The target is a UVR domain-containing protein from Acidobacteriota.

Target sequence: MRQGGSKEPSIQLAGGPSAEQAAQQRNAINQLLGVSDQNLKRAADMQLSAAQQDTVSQTRQFMEQSKAAMAAGDFERARTFAWKAQLLSEDLAKPEK

Starting minibinder sequence: PLTRQDIADIAELGRIFAENVARDRRENPGDPEAVARAFRRRLRLLGELARRNLERNRERARQ

Backbone model:
């Protein structure tokens, strides 16, 4: 028997956006990480200079930091890390002279 | 305006790019045009990070 209360819907607003908003932010951040992943996959088929190898390593570090911030619910930091990863990875995609 | 955190993020990417420019010069001493092109591209990418942060800050100010 219920006792005067409604069924308790899950409260999704503890310190942040709703579950729907959080999913939208996660999806947008994952799209940015996808650009970095594609650039790293292209680079894996190339002979890289030492500077380019460092760029790959740094890009991966930013991507991991983005994923960690996202898991912690810090979507602003996660998006900034994803932006840094994307922009750094575009330094690998410059074949034209 | 850019926040202190935004400036720190831009500065970090700038340090990485500066290190890459220094390496390009050491590894490609006979091709200064390629080094200059990479340097200009990296400046554009830093500018893009700044623009993205400014746009996010404008969106946040509307809330």
């Amino acid at each position: 028997m219920r006792q005067g209360g409604s069924k308790e819907p899950s409260i999704q607003l503890a310190g942040g956006p709703s579950a729907e908003q959080a999913a939208q932010q996660r999806n947008a951040i994952n799209q940015l990480l996808g650009v970095s992943d594609q650039n790293l996959k292209r680079a894996a088929d190339m002979q890289l200079s030492a500077a380019q190898q460092d760029t790959v390593s740094q890009t991966r570090q930013f991507m991991e930091q983005s994923k960690a911030a996202m898991a912690a619910g810090d979507f602003e930091r996660a998006r900034t890390f994803a932006w840094k990863a994307q922009l750094l990875s575009e330094d690998l995609a410059k074949p034209e002279k | 305006p850019l926040t202190r955190q935004d400036i720190a993020d831009i500065a970090e990417l700038g340090r990485i790019f500066a290190e890459n420019v220094a390496r390009d010069r050491r590894e490609n001493p006979g091709d200064p045009e390629a080094v200059a092109r990479a340097f200009r591209r990296r400046l554009r990418l830093l500018g893009e990070l700044a623009r993205r942060n400014l746009e996010r800050n404008r969106e946040r100010a509307r809330q």

Every structure and binding outcome here is a computed prediction, not a measurement.

## Design 1: E19N, E48R, R52F

In the starting binder, our first reference, E48 rests on target L87, R52 lies against target W83 and hydrogen-bonds to Q86, and E19 has no steady partner. Does this design bind better or worse?

Worse, by prediction, so the reference stays. R48 adds a salt bridge to target E90, and F52 meets target R79, T80 and W83. However, the hydrogen bond disappears and binder L49 loses target W83 and L87, which may outweigh the gains.

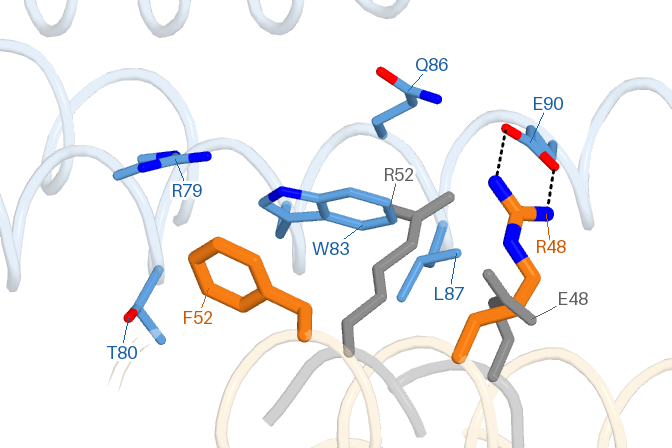
R52F and E48R, with old side chains gray, new ones orange, and target residues including W83, Q86 and E90 blue. In every panel, a dashed line is a polar contact in that particular model; the text goes by what most predictions agree on, which may be fewer bonds.

## Design 2: D24G, E27I, L49M

Binder L49 sits against target W83, K84 and L87, E27 grazes target S49 and A51, and D24 makes no lasting contact. Do these mutations raise, lower or preserve binding?

They sharply lower predicted binding, and no reliable placement emerges. Methionine may fit poorly, or glycine may loosen the first helix.

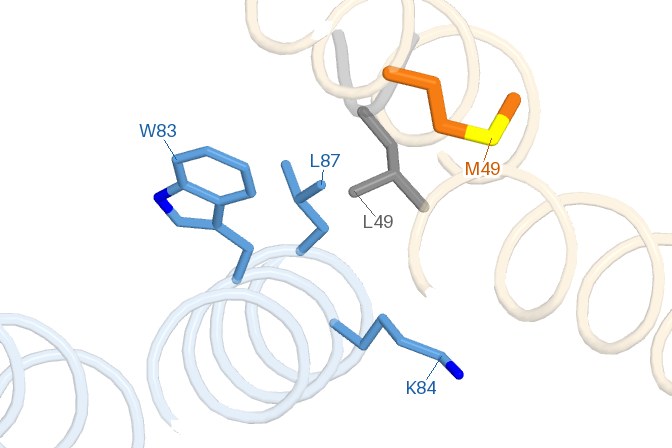
L49M overlaid on the reference pose, near target W83, K84 and L87.

## Design 3: R42K, L45P, E48V

Binder R42 forms a salt bridge with target D91, L45 brushes target L87, E90 and D91, and E48 touches target L87. Is it true that this design and the reference bind about equally?

No, predicted binding is far worse, and the docking is uncertain. Proline disrupts helices, making it a natural suspect, though it is not tested alone.

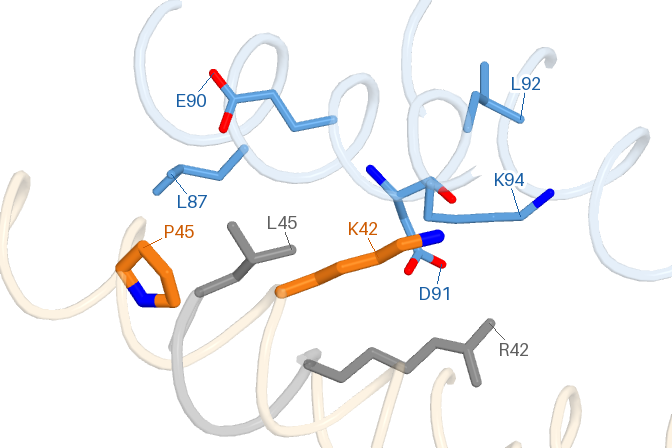
R42K and L45P overlaid on the reference pose, near target L87, E90 and D91.

## Design 4: Q5E, D9Q, F17L

Binder Q5 leans on target R77, D9 pairs with target R77 and K84, and F17 covers target L88 and D91. Would these mutations improve the binder?

Probably not; it looks far worse in the model, which cannot place it reliably. Neutral glutamine cannot keep aspartate's salt bridges, and leucine offers less surface than phenylalanine, so both may contribute.

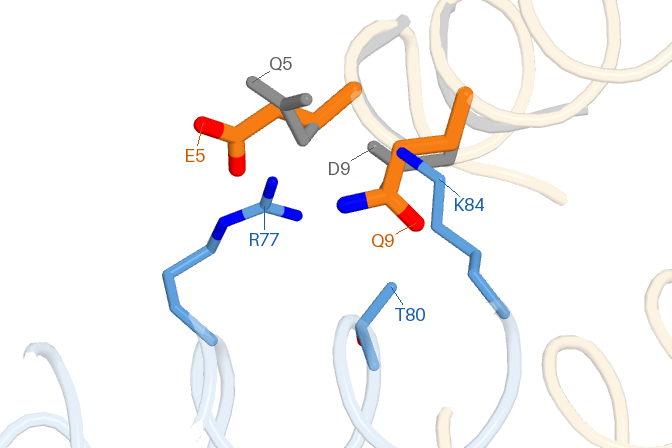
D9Q and Q5E overlaid on the reference pose, near target R77, T80 and K84.

## Design 5: Q5D, R23Y, R52Q

Binder Q5 contacts target R77, R23 touches target A51 and pairs with D54, and R52 engages target W83 and Q86. Before ordering this design, should we expect stronger or weaker binding?

Much weaker, according to the prediction, with no dependable bound arrangement. Removing both arginines plausibly costs a salt bridge at one end of the site and packing near the other.

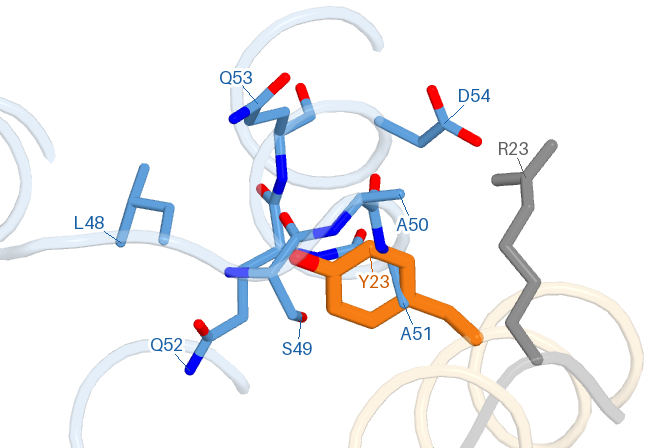
R23Y overlaid on the reference pose, near target A50, A51 and D54.

## Design 6: E12R, R23K, R42Y

Binder E12, R23 and R42 form salt bridges with target K84, D54 and D91, respectively, and E12 also touches target F62. Does binding rise, fall or hold?

Predicted binding falls steeply, leaving the new contacts uncertain. Lysine keeps its position's charge, but R12 would face a positive partner and Y42 cannot form a salt bridge, so poorer charge matching is a likely cause.

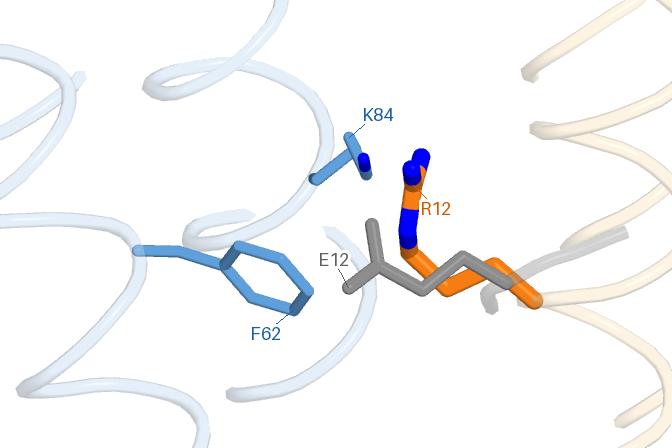
E12R overlaid on the reference pose, near target F62 and K84.

## Design 7: I16K, N20L, R37A

Binder I16 nestles against target Q58, F62 and L88, N20 skims target T55 and D91, and R37 has no regular partner. Is binding about equal to the reference's?

No, it is computed to be worse. K16 keeps target Q58 and F62 but loses L88, while L20 makes only glancing contacts. A charge on this hydrophobic patch may be costly, even though binder R56 now reaches target R79.

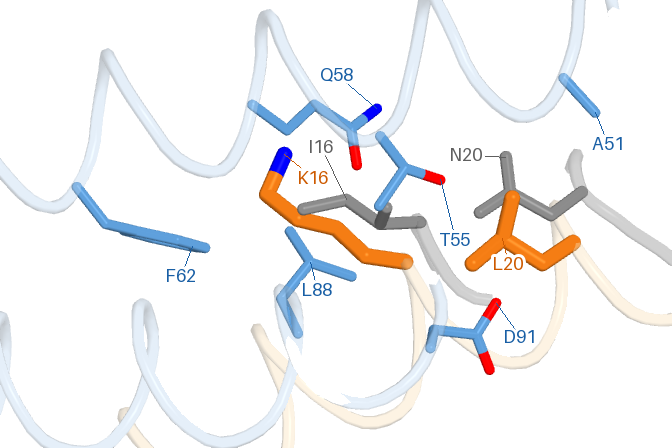
I16K and N20L beside target T55, Q58, F62, L88 and D91.

## Design 8: R23K, R37M, R52W

Binder R23 meets target A51 and D54, R52 meets target W83 and Q86, and R37 holds nothing steadily. Would this combination help?

Probably not; modelled binding is far worse. K23 keeps the salt bridge to target D54, and W52 spreads over target R79, T80 and W83. But the hydrogen bond to target Q86 goes, binder L49 loses target W83, and binder E48 sits near the similarly negative target E90. The bulky ring may be disturbing its neighbours.

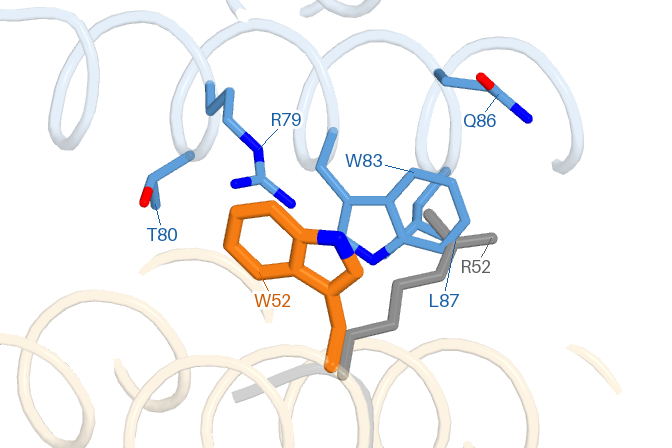
R52W beside target R79, T80, W83 and Q86.

## Design 9: N20Q, R52L, N57L

Binder R52 lies on target W83 and hydrogen-bonds to Q86, N20 lightly touches target T55 and D91, and N57 lacks a stable contact. Is this a better or worse binder than the reference?

Far worse, the model predicts, without settling on a pose. Leucine cannot supply that hydrogen bond, but its share of the loss is unclear.

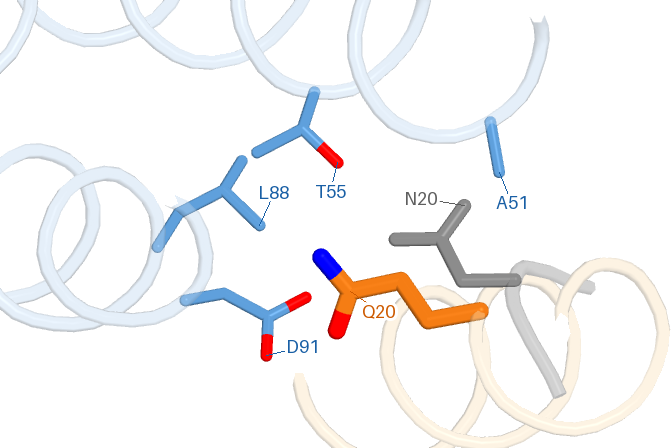
N20Q overlaid on the reference pose, near target T55 and D91.

## Design 10: R37D, L45Q, R52E

Binder L45 grazes target L87, E90 and D91, R52 contacts target W83 and Q86, and R37 has no steady partner. Is binding raised, lowered or preserved?

Greatly lowered in the prediction, with no trustworthy placement. Two charge reversals may suit the target's acidic residues poorly, and glutamine sacrifices hydrophobic surface.

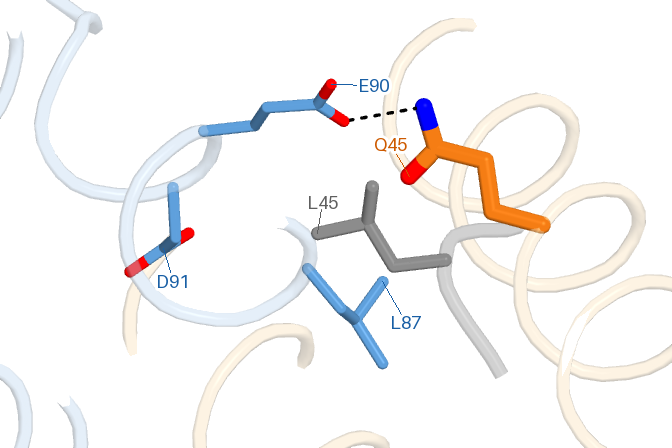
L45Q beside target L87, E90 and D91.

## Design 11: D9E, R41L, L49A

Binder D9 pairs with target R77 and K84, R41 pairs with target D91, and L49 rests on target W83, K84 and L87. Would you call this design the reference's equal?

Its predicted binding is far worse, and its position unresolved. Leucine removes a charge, alanine removes packing surface and glutamate lengthens a paired side chain; any could matter.

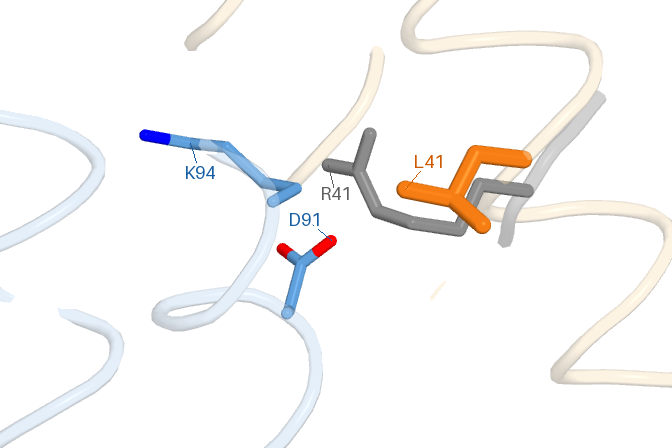
R41L overlaid on the reference pose, near target D91 and K94.

## Design 12: E12Y, F17L, R37L

Binder E12 touches target F62 and pairs with K84, F17 lies against target L88 and D91, and R37 makes no lasting contact. Would these mutations make a better binder?

Probably not; computed binding drops a long way, and no convincing complex emerges. Losing a salt bridge while shrinking a hydrophobic contact could explain it.

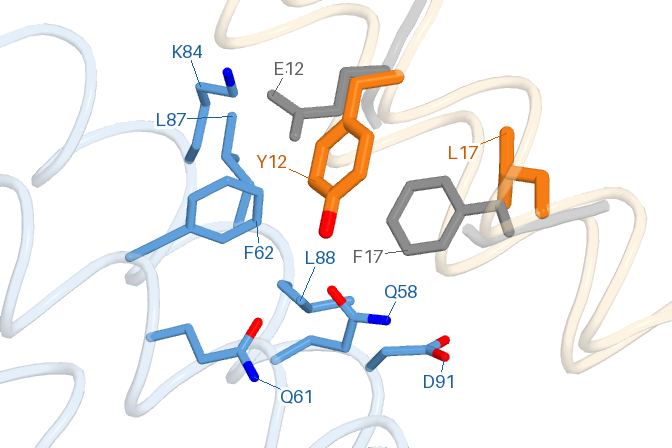
E12Y and F17L overlaid on the reference pose, near target F62, K84, L88 and D91.

## Design 13: E48R, L49F, R52F

Binder E48 touches target L87, L49 touches target W83, K84 and L87, and R52 engages target W83 and Q86. If we order this design, should we expect better or worse binding?

Better; predicted binding improves, and all three mutations pass into the new reference. R48 pairs with target E90, F49 spans target T80, W83, K84 and L87, and F52 covers target R79, T80 and W83. Binder R56 gains a hydrogen bond to the backbone of target E76.

Design 1 shares E48R and R52F, yet its L49 loses contacts, so the larger ring may fill space that leucine leaves. That design also carries E19N, so the comparison is only suggestive.

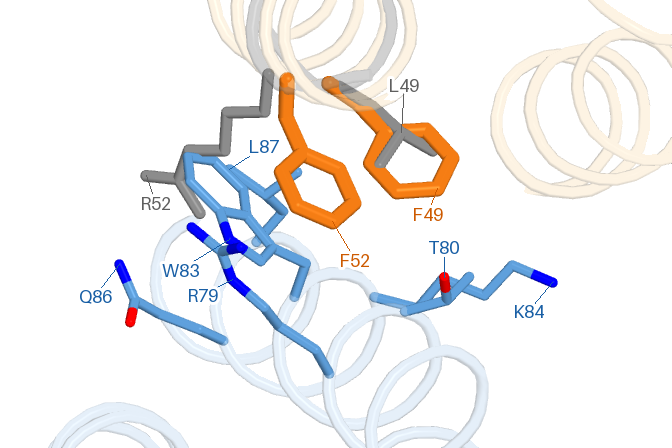
L49F and R52F beside target R79, T80, W83, K84 and L87.

## Design 14: R37K, R48H, F49I

Binder R48 now pairs with target E90, F49 covers target T80, W83, K84 and L87, and R37 brushes target E96 and K97. Does binding go up, go down or stay put?

It goes far down in the model, and the pose becomes uncertain. Mostly neutral histidine and smaller, branched isoleucine probably cannot replace the salt bridge and the broad ring.

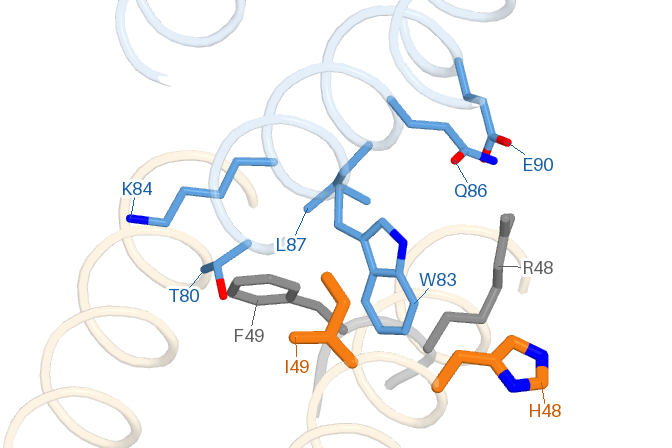
F49I and R48H overlaid on the reference pose, near target W83, K84, L87 and E90.

## Design 15: P1G, E19N, N53L

Binder P1, in a loop, and E19 and N53, in the helices, all lack steady target contacts. Is it true that this design and the reference bind about equally?

Yes, by prediction, and the reference stays. L53 just reaches target T80, while binder R56 loses its hydrogen bond to the target E76 backbone. These positions seem tolerant, which points further toward L49F as the important difference between designs 1 and 13.

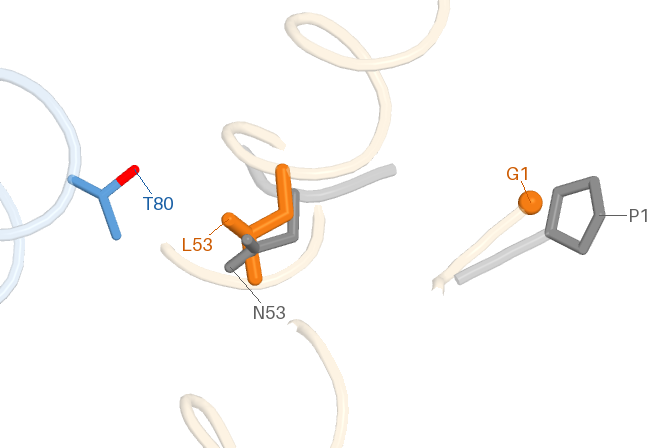
N53L and P1G, shown with target T80.

## Design 16: N20S, D31Q, N57S

In the reference, binder N20 hydrogen-bonds to target T55 and D91, while binder D31, in a loop, and N57, in the second helix, have no regular partners. Would these mutations help?

Probably, yes; predicted binding improves, and this becomes the reference. None of the new residues touches the target steadily and those hydrogen bonds vanish, so the contacts do not explain the gain.

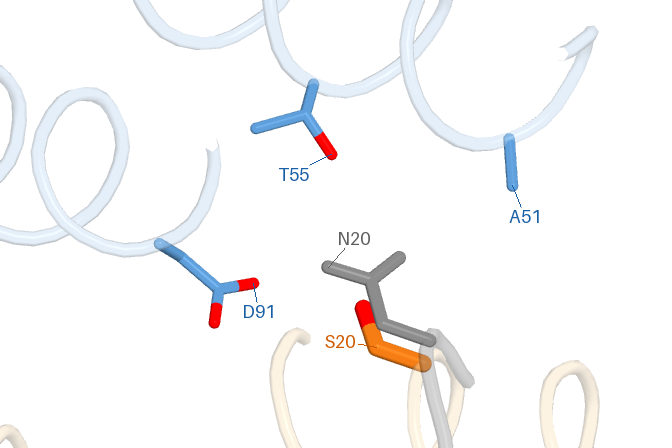
N20S beside target A51, T55 and D91.

## What the target wants

The best is design 16, which carries N20S, D31Q, E48R, L49F, R52F and N57S. Its interface is confidently modelled, and it is predicted to bind far better than the start.

Final sequence: PLTRQDIADIAELGRIFAESVARDRRENPGQPEAVARAFRRRLRLLGRFARFNLERSRERARQ

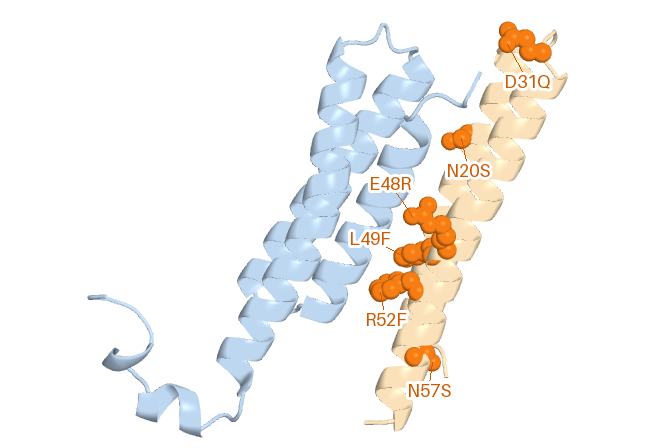
The final complex, with the target pale blue, the binder pale orange and side chains that differ from the start as orange spheres.

The predictions favor a hydrophobic centre: phenylalanines together at binder positions 49 and 52 around target W83, with binder L13 and F17 on target L88, I16 on target F62, and L45 on target L87.

Around it, they favor complementary charges. Acidic binder D9 and E12 meet target K84, with D9 also reaching target R77. Binder arginines face the target's acids: 23 at D54, 41 and 42 at D91, 48 at E90, and 60 at E76.

They disfavor designs that remove or reverse these charges, shrink binder position 17 or 49, put lysine at 16 or proline at 45, or replace R52 without F49 alongside. Because the mutations come in groups, each individual preference remains an inference.